# Mutating an antibody Fv against a phage tail collar protein

The surface this antibody covers is a largely polar patch, made of a helical stretch, a short loop and neighbouring strand residues. It belongs to a phage tail collar domain-containing protein from the Terrabacteria group.

Target sequence: MDCFIGQIELFPYNFVPQDWIACEGQLLQINANQALYSLLGARYGGNGSTTFGIPNLRGAEPVPGMIYCMALVGLYPMRS

Starting Fv: VH: QVQLQQSGPDVVRPGVSVKISCKGSGYTFTKSAMHWVKQSHAKSLEWIGVIFTLINDAKYNQKFKGKAAITVDKSSSTAYLELARLTSEDSAIYYCASAVGTDPMAYWGQGTSVTVSS VL: DIVLTQSPATLSVTPGDSVSLSCRASQTAENELHWYQQKSHESPRLLIKYATTRFSGIPSRFSGSGSGTDFTLSINSVETEDFGMYFCQQEYGDPLTFGAGTKLELK

In silico complex, binder last:
């Protein structure tokens, strides 16, 4: 099953799957993630001009050792 | 090979607008950001803004809002900087600079000299 | 705005000398600090990205260090082709800003 760009999933792995990023509040370059930026804006941080942030979900896991991850690749969720 | 070719120098009168072009080649234009940088007398550098070419979204240094307009034409792989209502303080060399992937401003055009004279 | 203060303003050296150029930020830039070289009548050339990473094709005599507010560009054994202006530029804040530059010149 395909996922949407920016979709967040909880994984029981001790690694981050390819094309996903752990939701740890990192800053990403807008240039390398233009589609994701068009969805998130700078609402989770960044300078809003070349960088933007993603959510920090460390500590929100229901079980220690699980990882919230965000998809960097996938279908673009169109607004209706 | 990455190459940015800018339009030639302009000498203009105060109050007029100019539009500078920057054509990119040798890379995927829509996977890049195009920055514009002003270099005035004594070699000081000022960031004007950036346009993200895929989503056609421009961001500006607040200092240049109302002065500068950044646009792109994806079909010709060309970015533009338009400067409005020119004064002598706008006389400078203007550079386009491309950021590809996670790299910062790595590839620079040759510069376009703008001279505002009465 | 994050103000970048470069020192010294001018550095006079003989080829073969090793030098360090300083860039100090008025507030943290974390590691979002880049170094450029600009020779007379040329466009800026990226040397170091993200404080410490040499850009592709840049000679190993160039290196960067630091984080936060204090950054250093080092040139080990200066060559005659290295004379020119050196600028730091931060990408952490909005707007992006440049330092005023350090001129590296022949003694």

Residues are numbered sequentially along each chain, and antibody residues are labelled heavy or light. The heavy chain faces mainly the target's helical residues Ile30, Asn31, Gln34, Tyr37 and Ser38. The light chain meets the target loop from Asn47 to Thr50, with the target's strand residues Leu27 and Gln29 nearby. Every structure and every effect on binding described here is computed rather than measured.

Each trial mutates the best design so far, called the parent sequence, and is judged against it.

## Trial 1: light L96P

The light L96P variant is predicted to bind about as well as the parent sequence. In CDR-L3, light Leu96 rests against target Thr50, whereas proline only grazes it, so this packing seems to contribute little. Leucine stays.

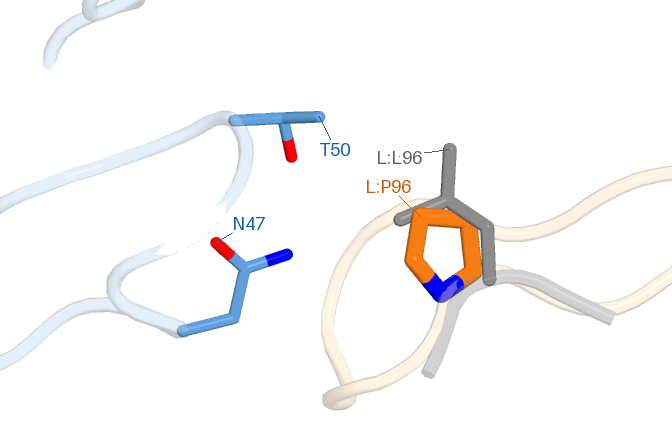
Light L96P beside target Asn47 and Thr50, with the old side chain in gray, the new one in orange and target residues in blue. Here and below, any dashes link polar atoms that lie close in one sampled model; a bond that most other predictions lack is treated as absent in the text.

## Trial 2: heavy T53I and light D94S

With heavy T53I and light D94S, predicted affinity comes out ahead of the parent sequence. Heavy Thr53 in CDR-H2 hardly reaches target Gln34, while isoleucine makes a backbone hydrogen bond to it. In CDR-L3, light Ser94 does what aspartate does, lying against target Asn47 and hydrogen bonding to Ser49, but without the charge. Either mutation could be responsible, and both are carried forward.

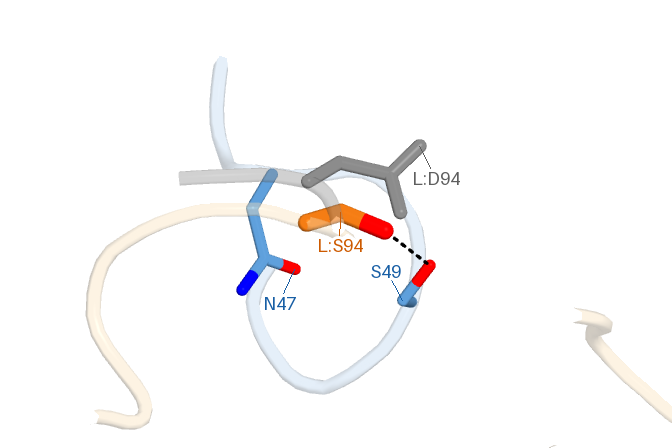
Light D94S with target Asn47 and Ser49.

## Trial 3: heavy F52L and light T53E

With heavy F52L and light T53E introduced, modelled affinity falls. Heavy Phe52 in CDR-H2 spans target Ile30, Asn31, Gln34 and Ser49. Leucine keeps only Ile30 and picks up target Tyr37, and the surrounding contacts rearrange. Light position 53 in CDR-L2 has no lasting contact in either form, so the lost ring is the likelier cause. Neither mutation is kept.

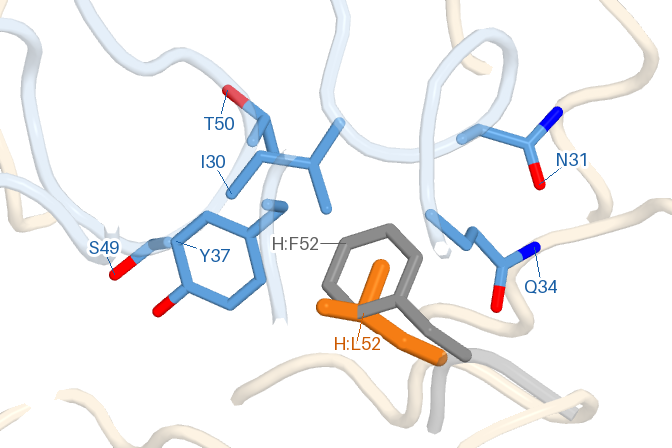
Heavy F52L among target Ile30, Asn31, Gln34, Tyr37 and Ser49.

## Trial 4: heavy I53V and light Y50F

Given heavy I53V and light Y50F, predicted binding stays about level. Valine gives up the backbone hydrogen bond from heavy Ile53 to target Gln34, which suggests that this bond is dispensable. Light position 50 in CDR-L2 only brushes target Gln29, with or without its hydroxyl. The parent sequence stands.

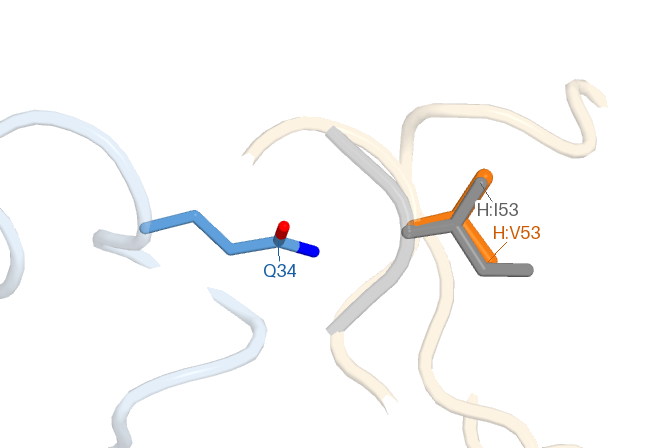
Heavy I53V next to target Gln34.

## Trial 5: heavy S32N and A33D

Introducing heavy S32N and A33D into CDR-H1 raises predicted affinity. Heavy Asn32 keeps serine's backbone hydrogen bond to target Gln34 and adds a hydrogen bond to target Asn31, a natural partner because amides both donate and accept. Heavy Asp33 retains alanine's backbone bond and packing with that same asparagine. Elsewhere, heavy Lys31 gains a backbone bond to target Gln34, and light Glu91 a hydrogen bond to target Gln29. The richer polar network may explain the gain, and both mutations join the parent sequence.

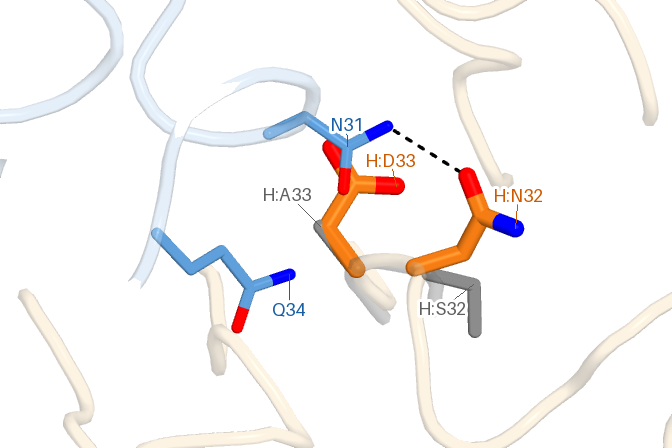
Heavy S32N and A33D with target Asn31 and Gln34.

## Trial 6: heavy I55Y

Heavy I55Y is expected to leave the antibody far less able to bind. Heavy Ile55 in CDR-H2 fits against target Gln34 and Ser38 and makes a backbone hydrogen bond to Gln34. Tyrosine lies against target Gln34 and Ala35, losing both the bond and Ser38. Its long ring probably cannot occupy the same space, and isoleucine is retained.

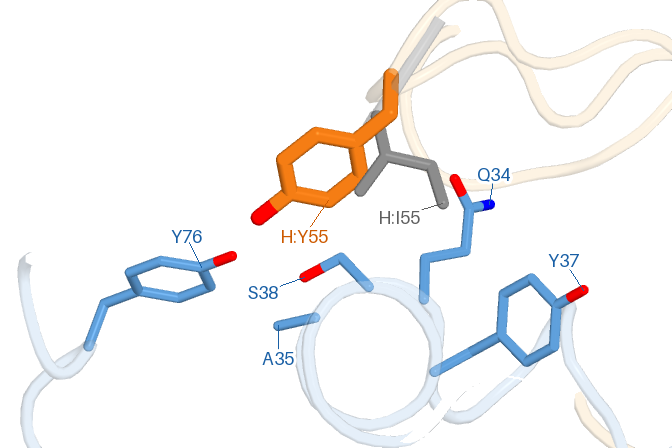
Heavy I55Y near target Gln34, Ala35, Tyr37 and Ser38.

## Trial 7: heavy K31Q

The computed affinity of heavy K31Q comes out roughly even with the parent sequence. In CDR-H1, glutamine loses lysine's backbone hydrogen bond to target Gln34 and only skims target Asn31 and Gln34. The backbone bond from heavy Ala99 to target Asn31 also goes. Neither bond appears essential, but the mutation is not adopted.

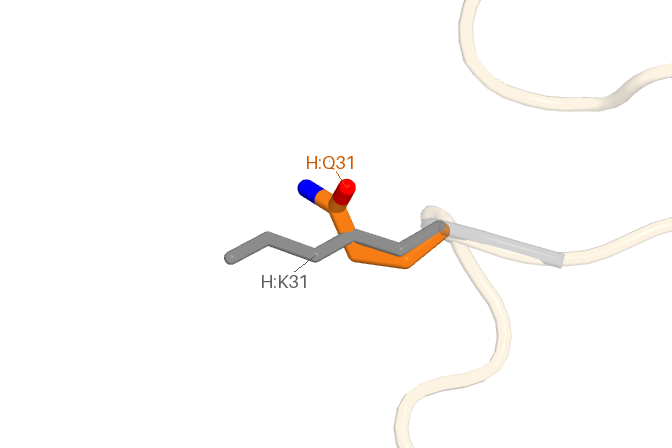
Heavy K31Q, with no target residue close enough to be drawn.

## Trial 8: heavy F52V and light E91T

With heavy F52V and light E91T in place, predicted affinity falls sharply. In the parent sequence, heavy Phe52 bridges the target's helical stretch and loop, while light Glu91 in CDR-L3 hydrogen bonds to target Gln29, Asn47 and Thr50. The variant cannot be placed reliably on the target, so its contacts are unknown. Both replacements may be too short, and both are discarded.

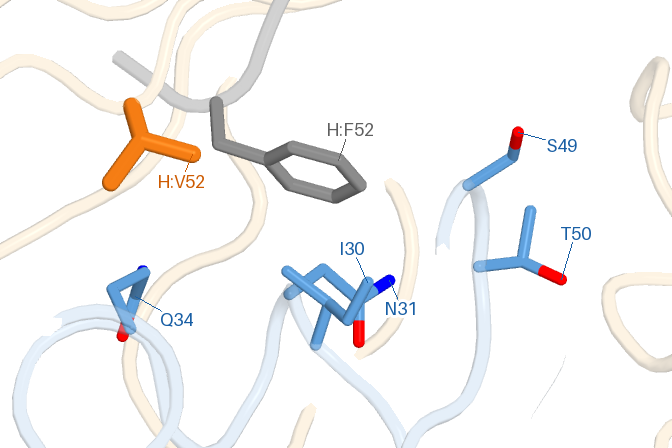
Heavy F52V with target Ile30, Asn31, Gln34, Ser49 and Thr50.

## Trial 9: heavy L54Q and D57W

Given heavy L54Q and D57W, modelled binding drops steeply. In CDR-H2, heavy Leu54 leans on target Gln34 and makes a backbone hydrogen bond to it, while heavy Asp57 just reaches target Tyr37. No trustworthy complex emerges for the variant, so the effect of losing leucine cannot be separated from that of adding a bulky indole. The parent sequence is unchanged.

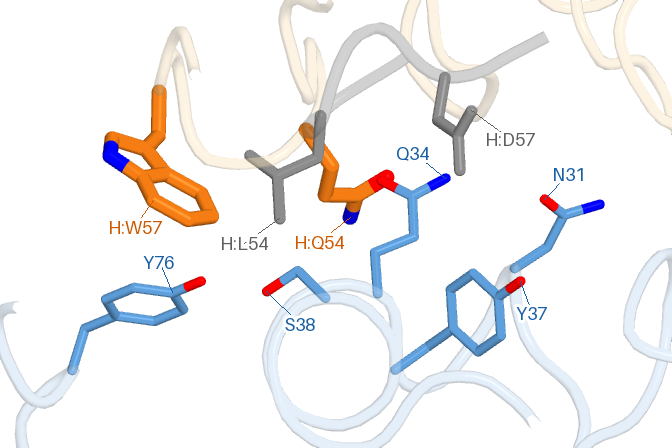
Heavy L54Q and D57W near target Asn31, Gln34, Tyr37 and Ser38.

## Trial 10: heavy L54S and light S94D

Introducing heavy L54S and light S94D lowers predicted affinity. Heavy Ser54 keeps the backbone bond to target Gln34 but loses leucine's packing, and heavy Lys31 and Ala99 lose their backbone bonds. Light Asp94, the starting residue, keeps the hydrogen bond to target Ser49 and adds contact with target Asn47, which also gains a backbone bond from light Gly93. The heavy-chain losses may outweigh these gains, or the restored charge may itself be unfavorable. Both mutations are dropped.

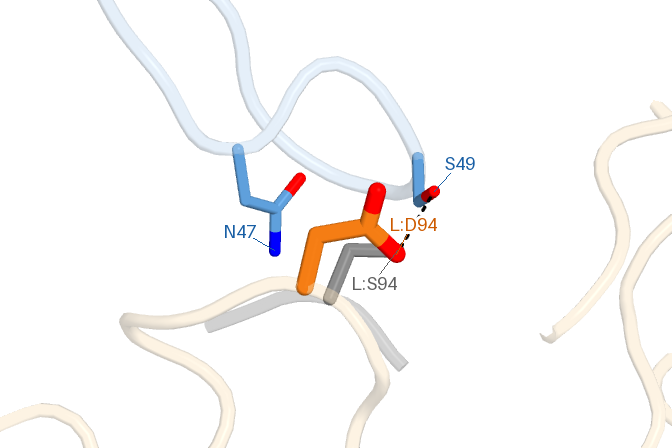
Light S94D with target Asn47 and Ser49.

## Trial 11: heavy D33Q and G101A

The variant with heavy D33Q and G101A is predicted to bind far less well. Both positions keep their backbone hydrogen bonds to target Asn31, and heavy Gln33 still sits against it, so the contacts do not explain the loss. There may be little room around that asparagine for a longer side chain or for an added methyl in CDR-H3. Neither is kept.

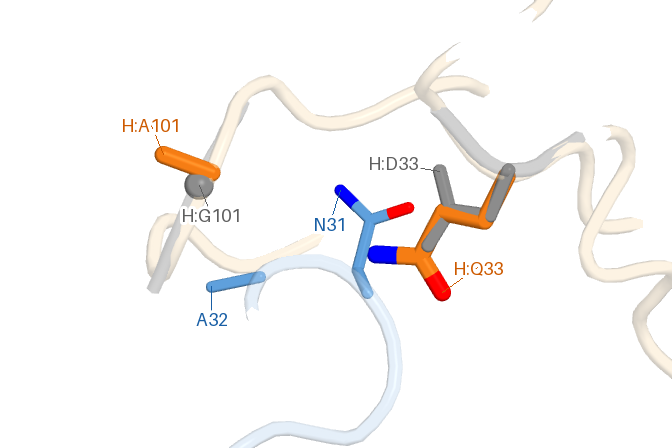
Heavy D33Q and G101A with target Asn31 and Ala32.

## Trial 12: heavy I55V and D57E

With heavy I55V and D57E, computed affinity comes out behind the parent sequence. Valine, a carbon smaller than isoleucine, preserves the contacts with target Gln34 but no longer packs against Ser38. Heavy position 57 stays at the fringe of target Tyr37 with either acid. The lost packing is a plausible cause, though it is not isolated, and the pair is set aside.

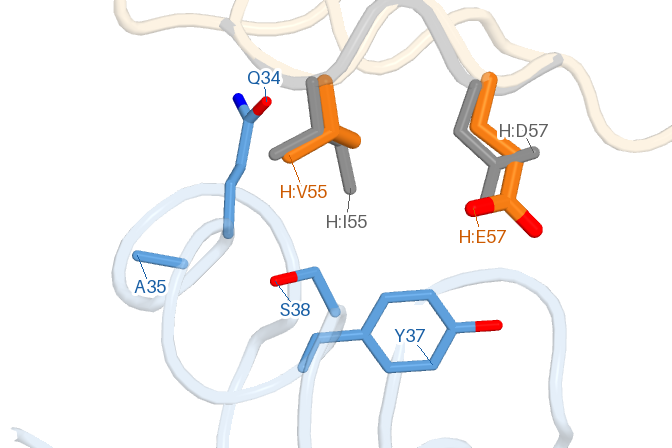
Heavy I55V and D57E beside target Gln34, Ala35, Tyr37 and Ser38.

## Trial 13: heavy F52L and light E91D

With heavy F52L and light E91D introduced, predicted affinity falls a long way. Heavy Leu52 again contacts only target Ile30 and Tyr37, and heavy Lys31 and Ile55 lose their backbone bonds to target Gln34. Light Asp91 makes backbone bonds to target Asn47 and Thr50 but lacks glutamate's side-chain bonds to Gln29 and Thr50. The loss exceeds that in trial 3, hinting that glutamate's reach matters, although the parent sequences differ. Neither mutation is retained.

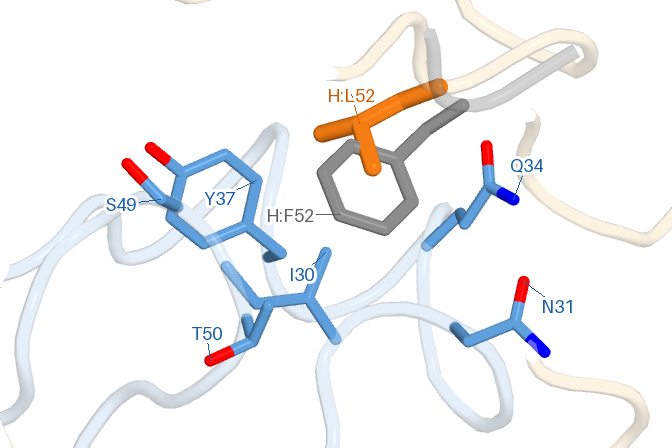
Heavy F52L with target Ile30, Asn31, Gln34, Tyr37 and Ser49.

## Trial 14: heavy D33T

Given heavy D33T, modelled binding drops sharply. Threonine keeps aspartate's contacts with target Asn31 and even adds a hydrogen bond. However, heavy Phe52 trades target Asn31 for Tyr37, and heavy Lys59 loses its hydrogen bond and packing with that tyrosine. Branching or loss of charge may disturb the neighbours by more than the new bond repays. Aspartate stays.

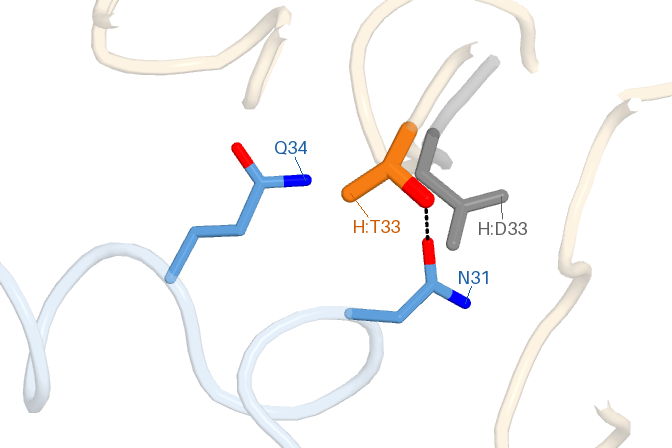
Heavy D33T beside target Asn31 and Gln34.

## Trial 15: light E32Y

Introducing light E32Y raises predicted affinity. In CDR-L1, light Glu32 makes only glancing contact with target Gln29, whereas tyrosine settles against target Leu27. An aromatic ring suits a nonpolar leucine better than a carboxylate does, and covering it probably accounts for the gain. The mutation is carried forward.

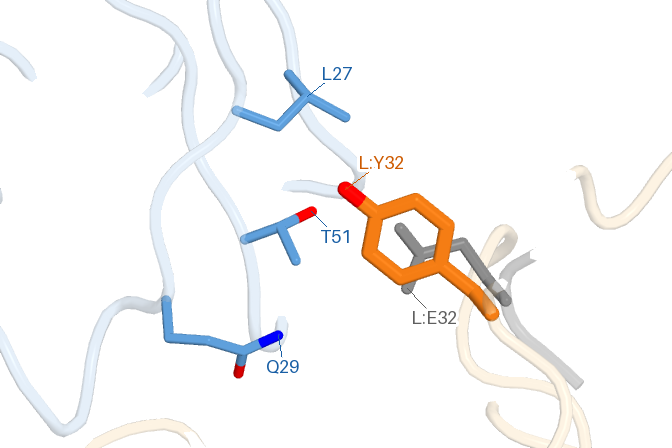
Light E32Y with target Leu27, Gln29 and Thr51.

## Trial 16: heavy D57G

Heavy D57G is expected to leave the antibody less able to bind. Aspartate's faint contact with target Tyr37 disappears, and heavy Ile55 stops packing against target Ser38. Glycine's flexibility may loosen CDR-H2, which would explain how a residue with so little direct contact can matter. The parent sequence stands.

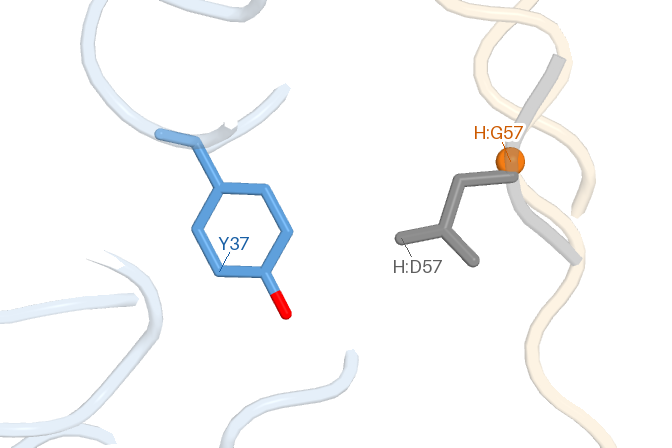
Heavy D57G near target Tyr37.

## Trial 17: heavy V50Y and F52W

With heavy V50Y and F52W, predicted affinity comes out far behind the parent sequence. In CDR-H2, heavy Val50 scarcely meets target Ser49, while heavy Phe52 already fits against target Ile30, Asn31, Gln34 and Ser49. The variant has no dependable modelled placement, so crowding by the larger rings is only a possible explanation. Both mutations are rejected.

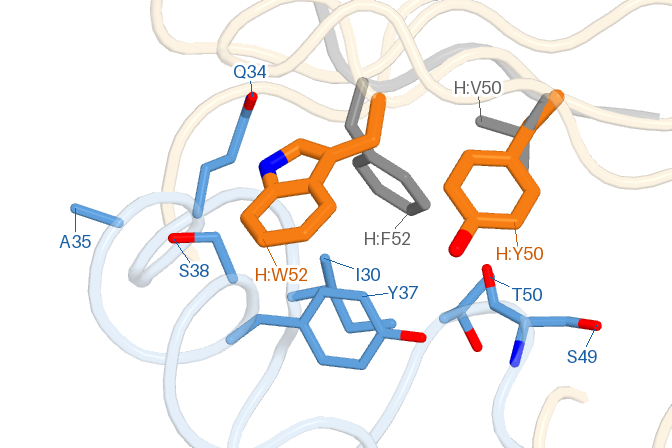
Heavy V50Y and F52W laid onto the parent sequence's pose, near target Ile30, Gln34, Tyr37, Ser49 and Thr50.

## The resulting design

The best design overall comes from trial 15 and carries heavy S32N, A33D and T53I with light E32Y and D94S. It is predicted to bind far better than the starting Fv, and its interface is modelled with confidence.

Final Fv: VH: QVQLQQSGPDVVRPGVSVKISCKGSGYTFTKNDMHWVKQSHAKSLEWIGVIFILINDAKYNQKFKGKAAITVDKSSSTAYLELARLTSEDSAIYYCASAVGTDPMAYWGQGTSVTVSS VL: DIVLTQSPATLSVTPGDSVSLSCRASQTAENYLHWYQQKSHESPRLLIKYATTRFSGIPSRFSGSGSGTDFTLSINSVETEDFGMYFCQQEYGSPLTFGAGTKLELK

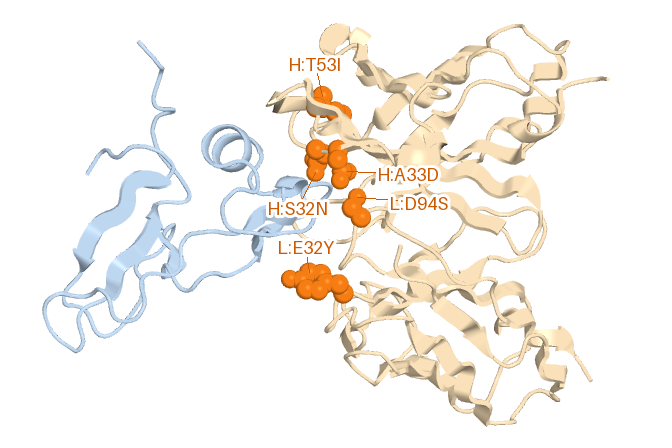
The whole final complex, with the target in pale blue, the antibody in pale orange and side chains that differ from the start as orange spheres.

## What this target wants from a binder

The predictions favor a close polar fit around target Asn31 and Gln34, supplied by heavy Asn32, Asp33 and Gly101, largely through backbone hydrogen bonds. Beside it they favor nonpolar packing on the helical stretch: phenylalanine at heavy 52, leucine at heavy 54 and isoleucine at heavy 55. Heavy Lys59 holds target Tyr37, and heavy Asp57 may support the shape of CDR-H2.

On the light chain, they favor an aromatic ring at position 32 to cover target Leu27, and an acid at position 91 long enough to reach target Gln29 and Thr50. Serine at light 94 suffices for target Ser49. Heavy 31 and 53 and light 50 and 96 appear more tolerant.

The clearest things to avoid, each predicted to weaken binding on its own, are threonine at heavy 33, tyrosine at heavy 55 and glycine at heavy 57. Paired mutations argue less directly against resizing heavy Phe52, making heavy 54 polar, enlarging heavy Gly101, shortening light Glu91 or adding large rings to CDR-H2. On this surface, the predictions favor adding contacts only where the existing fit is preserved.